# Swapping side chains on a minibinder for MgrA

The target, the Streptococcus HTH-type transcriptional regulator MgrA: MISINDLLYQLHLADQATTHLFEKELGISLTRYQMLQYLLLHGESSQIALKDILRIDQAALARHFKILEEEGYVTRERNPLNQRESIVALTEDAREQLLTHPSAHHLSTKEQMESILTASESKELSRLLEKLVTGLEEVSLEH

The starting binder, 81 residues long: SREESRRLAIRIRRRHRAGRFIGNNDILEFIKEMAENIPELSPAKLRNYREIIEVLEKNPGADPELARRTREALERAERRQ

Co-folded model of the target and the binder:
Amino acid sequence: MISINDLLYQLHLADQATTHLFEKELGISLTRYQMLQYLLLHGESSQIALKDILRIDQAALARHFKILEEEGYVTRERNPLNQRESIVALTEDAREQLLTHPSAHHLSTKEQMESILTASESKELSRLLEKLVTGLEEVSLEH
Amino acid sequence: SREESRRLAIRIRRRHRAGRFIGNNDILEFIKEMAENIPELSPAKLRNYREIIEVLEKNPGADPELARRTREALERAERRQ
């Protein structure tokens, strides 16, 4: 029987390996890519909403945002209705790059992952991971 | 129930985080699901989705049938507004 500590470590290694593959293909960090994807699909958004969706602390958000701003991927303006809040938007160049670039690269990553697990194995793993995540979140709420 | 709502929110967040599966078809599926399942999408969101679909329809990496179905779903959502 595999111990729970071994299982948790295996999950950690799988997350690291998949994150590495995605970041290598994307050319940017996964977190910054998730920020851009959120803005693409949801439009202009408050910095607070991005923090909540990414579940990262303020310092990490600030570092990622600074990089995206310096690279020309986003702009920031103060919310005219709430001066303590910033509104973040994609630049037009970033929007076009996100829509026209990713599909070819993600096909390569998807094909690599699909060659490792069969469709049946992927479906069962997805079911088990959903069960685990849901169960762990319920344990956390009891504390 | 509260547990069912929380599980739904988790699934919605996972789909939003489907940025790990960021191909053109993943974007189209997300838009289609939003148009079909969210009763009232804001005008800004509808405009954003329409612009995305217009770009993806011309992209050879996007599935043309999925793009067509996604556009139809969005048009139906627009008529509900």

The site on MgrA was mostly helical. It offered nonpolar surface at Tyr33, Leu40, Leu41 and Leu99, alongside positive charges at Arg55, Arg95 and Lys110. The binder met it with three helices and adjoining loops.

All structures and binding effects described here were computed, and none were measured. Each round applied one or two swaps to the best design so far and was judged against it.

## Round 1: R20G

Arg20, in a binder loop, only grazed the target's Leu30 and Gln34. With glycine there, computed binding held steady, and the starting design stayed. Gly20 brushed the same area, suggesting that the long side chain had contributed little.

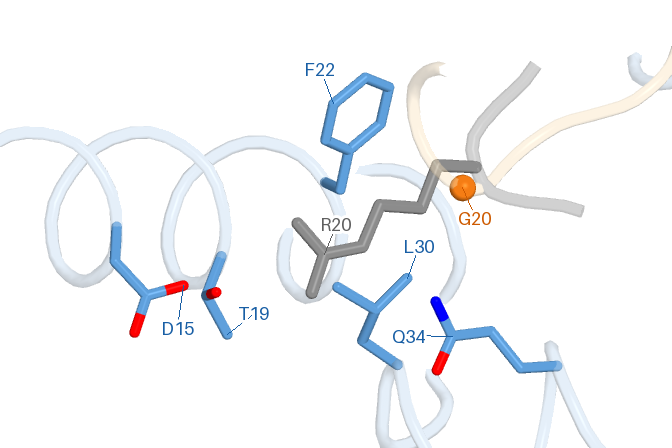
R20G near target Phe22, Leu30 and Gln34, with the old side chain in gray, the new in orange and target residues in blue. These views use one predicted model apiece and draw its polar contacts as dashes; some don't hold up in repeat predictions, and the text doesn't count them.

## Round 2: N48D

On binder helix 3, Asn48 hydrogen-bonded to the target's Arg95 and Leu40 backbone. Aspartate underperformed in silico and was dropped. The binder could not be placed reliably, so its contacts were uncertain. One possible reason is that aspartate cannot donate a hydrogen bond to a backbone carbonyl as asparagine can.

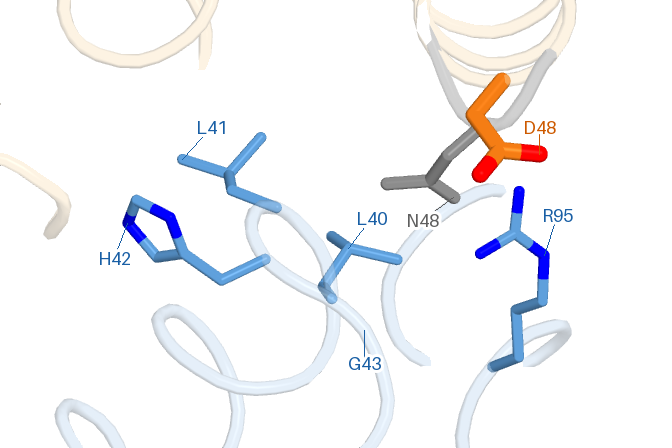
N48D beside target Leu40, Leu41 and Arg95.

## Round 3: R17L

Arg17, on binder helix 1, hydrogen-bonded to the backbone of target Ile53 but sat near the like-charged target Arg55. Computed binding went up sharply with leucine, and the swap was kept.

Leu17 lay against the target's Gln34 and Tyr38, and its backbone hydrogen-bonded to Gln34. Binder Arg14 also gained contacts with target Asp52 and Arg55. Leucine probably relieved charge repulsion while covering a surface suited to a nonpolar side chain.

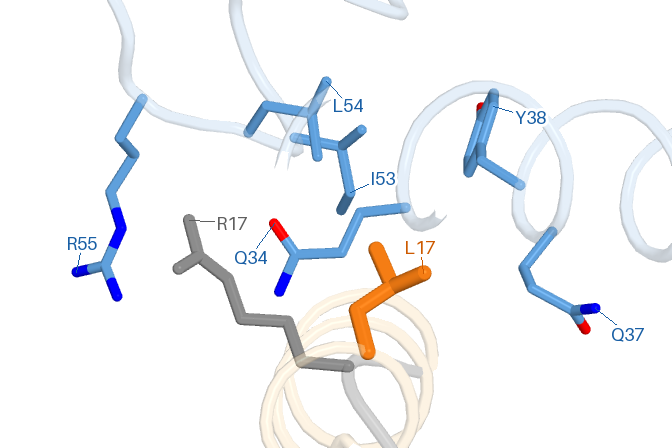
R17L among target Gln34, Tyr38, Ile53 and Arg55.

## Round 4: R20L

Binder Arg20 now formed a salt bridge with the target's Asp15, hydrogen-bonded to its Thr19 and rested on its Phe22 and Leu30. The predicted effect of leucine was neutral, so it was not adopted. Leu20 retained only the nonpolar contacts, implying that the polar ones were dispensable.

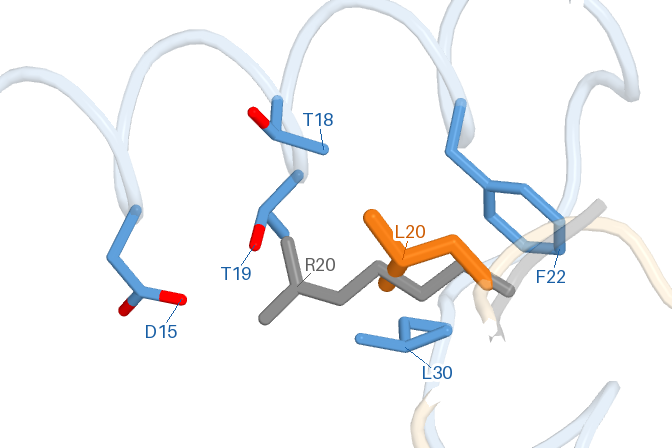
R20L with target Asp15, Thr19, Phe22 and Leu30.

## Round 5: R20G

Glycine was tried again, this time replacing an Arg20 engaged with target Asp15, Thr19, Phe22 and Leu30. The calculation showed no clear preference, and arginine stayed. Gly20 barely reached the target, so even the packing at this position seemed optional.

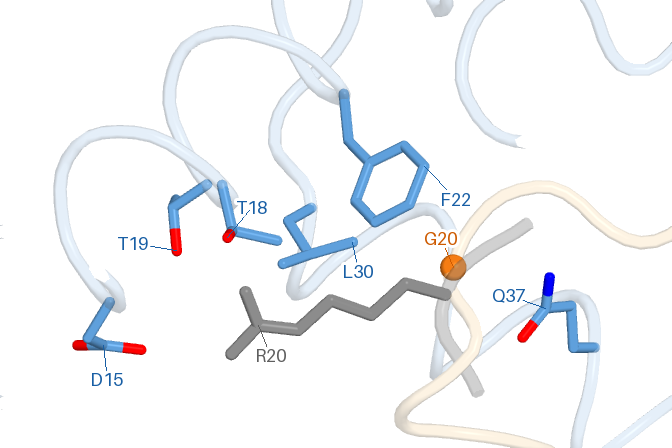
R20G near target Asp15, Thr19, Phe22 and Leu30.

## Round 6: F30I

Phe30, on binder helix 2, leaned on target Leu41. Isoleucine was predicted to diminish binding and was set aside. Ile30 still touched Leu41, now joined by binder Ile31, so the contacts did not explain the drop. Perhaps the broad ring covered that leucine better.

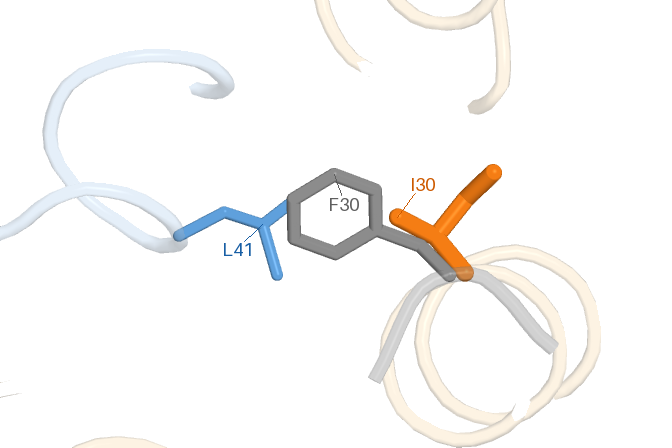
F30I next to target Leu41.

## Round 7: L17K/I22V

Binder Leu17 lay against target Gln34 and Tyr38, while the loop residue Ile22 met target Tyr33 through packing and a backbone hydrogen bond. The calculation disfavored the pair, and neither was kept.

The binder shifted, with Lys17 moving to target Ile53 and Val22 to target Gln37, and binder Arg14 lost its contacts. Restoring a positive charge at position 17 may have hurt, but the two swaps could not be separated.

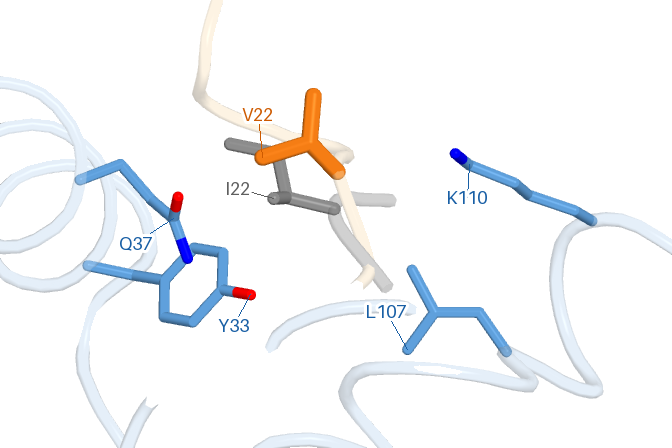
I22V with target Tyr33, Gln37 and Lys110.

## Round 8: I52D

Ile52, on binder helix 3, nestled against the target's Leu40 and Leu99. Computed binding went down steeply with aspartate, so isoleucine remained.

Asp52 still touched Leu99 and formed a salt bridge with target Arg95. However, binder Glu51 lost its own bridge to that arginine, and binder Asn48 lost its hydrogen bonds. A charge beside leucines was probably costly, and the new bridge appeared to displace an existing network.

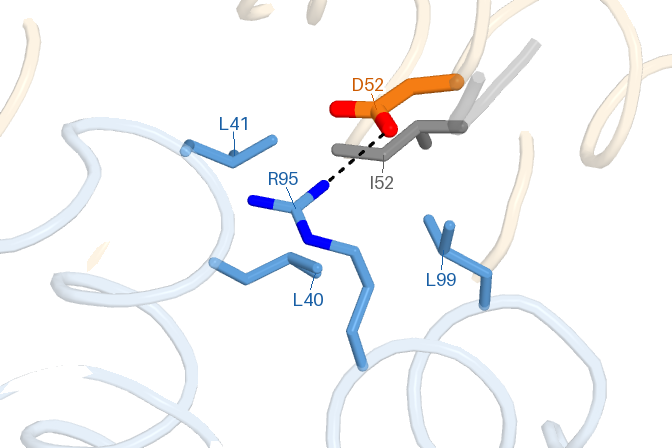
I52D among target Leu40, Arg95 and Leu99.

## Round 9: R20Y

Tyrosine replaced binder Arg20, the partner of target Asp15, Thr19, Phe22 and Leu30. Computed binding was essentially unchanged, and the swap was passed over. Tyr20 lay against target Thr18, Phe22 and Leu30, with a backbone hydrogen bond to target Lys110. The position looked tolerant of very different side chains.

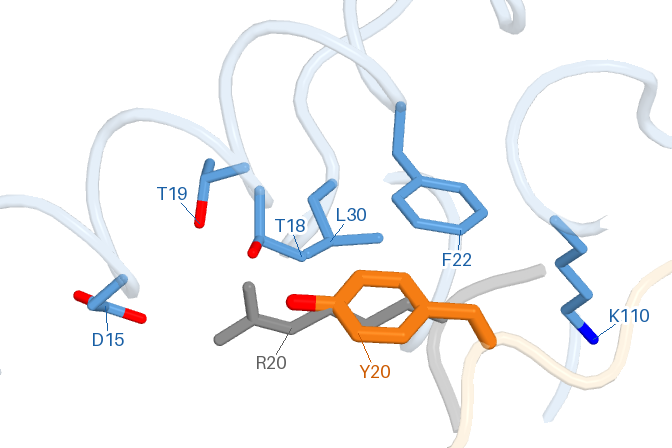
R20Y near target Thr18, Phe22, Leu30 and Lys110.

## Round 10: K45L

Lys45, on binder helix 3, made only glancing contact with target Leu41 and His42. Leucine was predicted to boost binding and was carried forward. Leu45 settled against His42, whose ring likely suited a compact nonpolar neighbor better than a flexible, charged one.

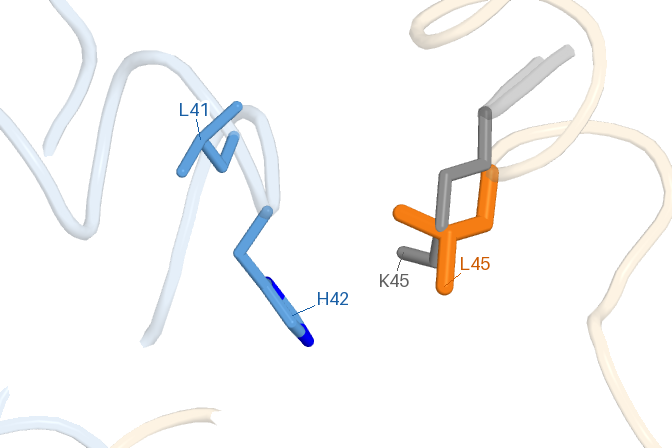
K45L beside target Leu41 and His42.

## Round 11: I27S/F30V

On binder helix 2, Ile27 skimmed the target's Gln37, Leu40 and Leu41, and Phe30 rested on that same Leu41. The predicted effect was negative, and both swaps were discarded. Val30 still met Leu41, and Ser27 stayed in light contact. Losing nonpolar bulk was a plausible cause, consistent with F30I, though each swap's share was unknown.

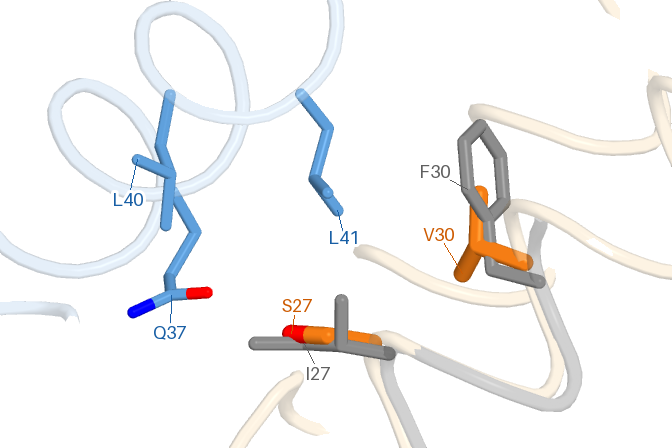
I27S/F30V with target Gln37, Leu40 and Leu41.

## Round 12: R14L

Arg14, on binder helix 1, hydrogen-bonded to the target backbone at Asp52 and Ile53 and lay against target Arg55 despite their like charges. Leucine underperformed badly in silico and was rejected.

Leu14 found no lasting contact, the binder shifted, and its Leu17 came away from target Gln34 and Tyr38. Arginine's hydrogen bonds had probably held helix 1 in position, outweighing the repulsion.

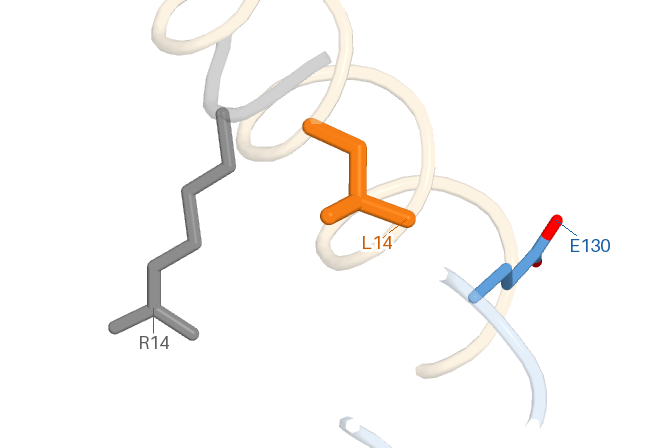
R14L with target Glu130, showing the old binder laid onto the new pose.

## Round 13: G19A/R20G

Gly19, at the end of binder helix 1, had no steady target contact, while Arg20 engaged target Asp15, Thr19, Phe22 and Leu30. The pair outperformed the best design so far in silico, and both swaps were kept.

Ala19 lightly touched target Phe22 and Lys110, and Gly20 made similarly faint contacts, which did not explain the gain. Since R20G alone had been neutral, alanine or the combination was probably responsible. Alanine may have steadied the helix end while glycine eased the turn.

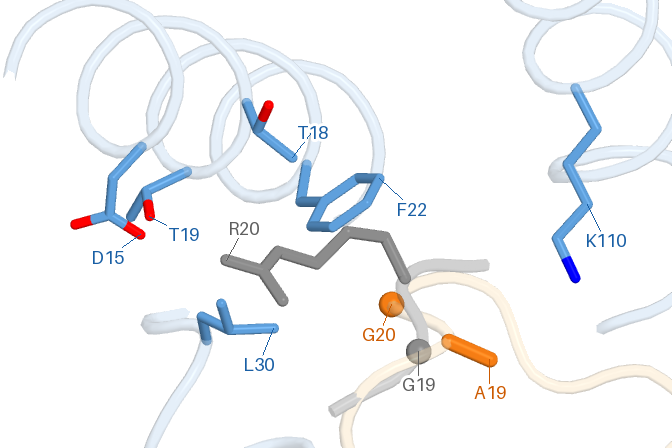
G19A/R20G near target Phe22, Leu30 and Lys110.

## Round 14: N24P/E29D

On binder helix 2, Asn24 grazed target Leu99 and Ser103, and Glu29 had no consistent target partner. Computed binding stayed about level, and the pair was not retained. Neither new residue made steady contact with the target, suggesting that both positions were peripheral.

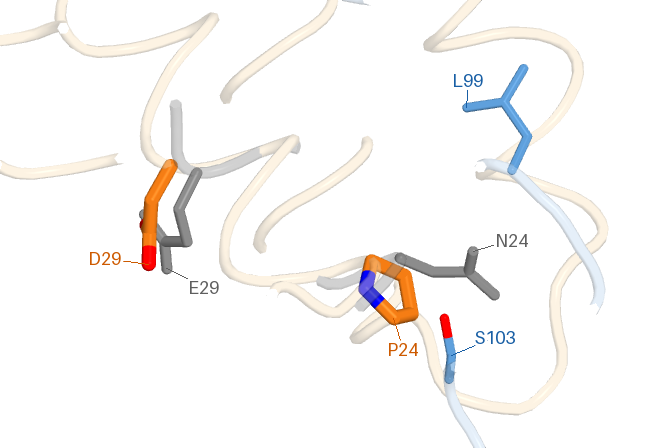
N24P/E29D with target Leu99 and Ser103.

## Round 15: L17S

Binder Leu17 was tucked against the target's Gln34, Gln37 and Tyr38. Serine was strongly disfavored by the calculation, so leucine stayed. Ser17 preserved the backbone hydrogen bond to Gln34 but none of the packing, and binder Ile10 and Arg14 also lost contacts. Serine was likely too small and polar to seat helix 1.

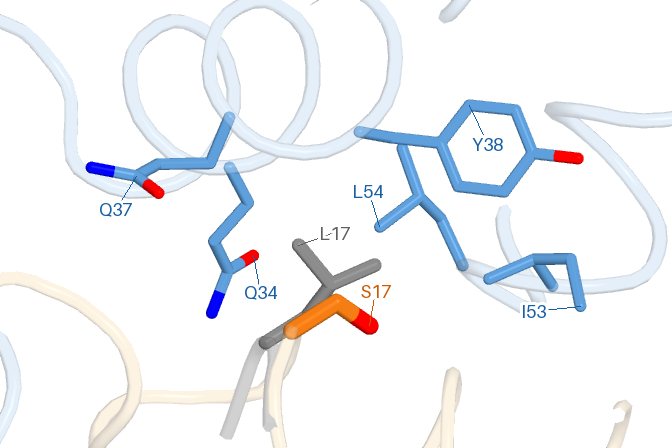
L17S among target Gln34, Gln37 and Tyr38.

## Round 16: N48W

Binder Asn48 hydrogen-bonded to target Arg95 and the backbone of target Leu40 and Leu41. Tryptophan was predicted to diminish binding greatly and was dropped.

Trp48 kept the bond to Leu40 and pressed against target Gly43 and Arg95, but the other hydrogen bonds disappeared, and binder His16 and Phe21 lost packing. As with aspartate, the replacement apparently could not reproduce the small amide's bonding pattern, and its bulk may have added strain.

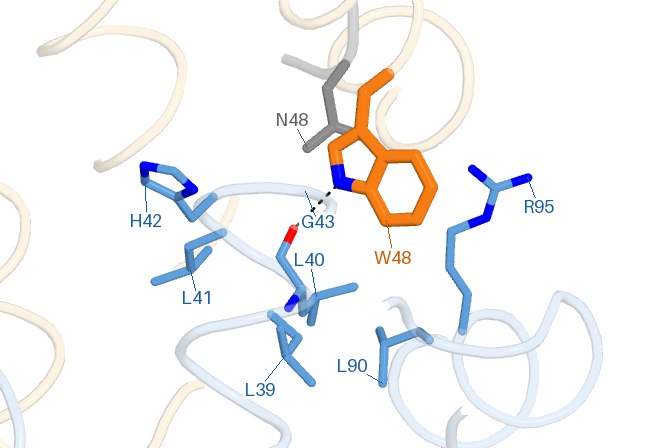
N48W beside target Leu40, Leu41, Gly43 and Arg95.

## The final design: R17L/G19A/R20G/K45L

The best design overall came from round 13. It far outperformed the start in silico, and its interface was predicted with confidence.

Its sequence: SREESRRLAIRIRRRHLAAGFIGNNDILEFIKEMAENIPELSPALLRNYREIIEVLEKNPGADPELARRTREALERAERRQ

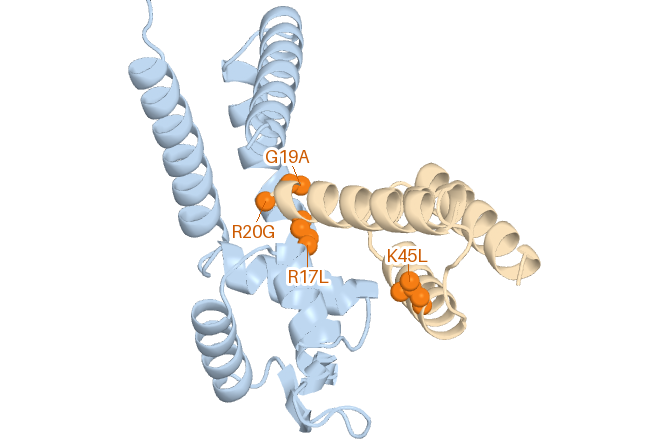
The final complex, with the target in pale blue, the binder in pale orange and side chains that differ from the start as orange spheres.

## What MgrA wants from a binder

On binder helix 1, the predictions favored leucine at 17, against target Gln34, Gln37 and Tyr38, and arginine at 14, hydrogen-bonding to the target backbone at Asp52 and Ile53. Alanine at 19 was favored together with glycine at 20, an otherwise permissive position.

On helix 3, they favored a small amide at 48 for the target's backbone and Arg95, flanked by nonpolar residues: leucine at 45 against target His42, and isoleucine at 52 against target Leu40, Leu41 and Leu99. On helix 2, phenylalanine was preferred at 30, over target Leu41.

The modelled interface also included binder Phe21 and Ile22, packed around target Phe22 and Tyr33, and salt bridges from binder Asp26 and Glu51 to target Lys110 and Arg95, respectively. These were not tested individually.

The predictions argued against a positive charge or a small polar residue at binder position 17, leucine at 14, a smaller branched residue at 30, an acid or bulky ring at 48, and an acid at 52. They did not reward new contacts that came at the expense of these anchors.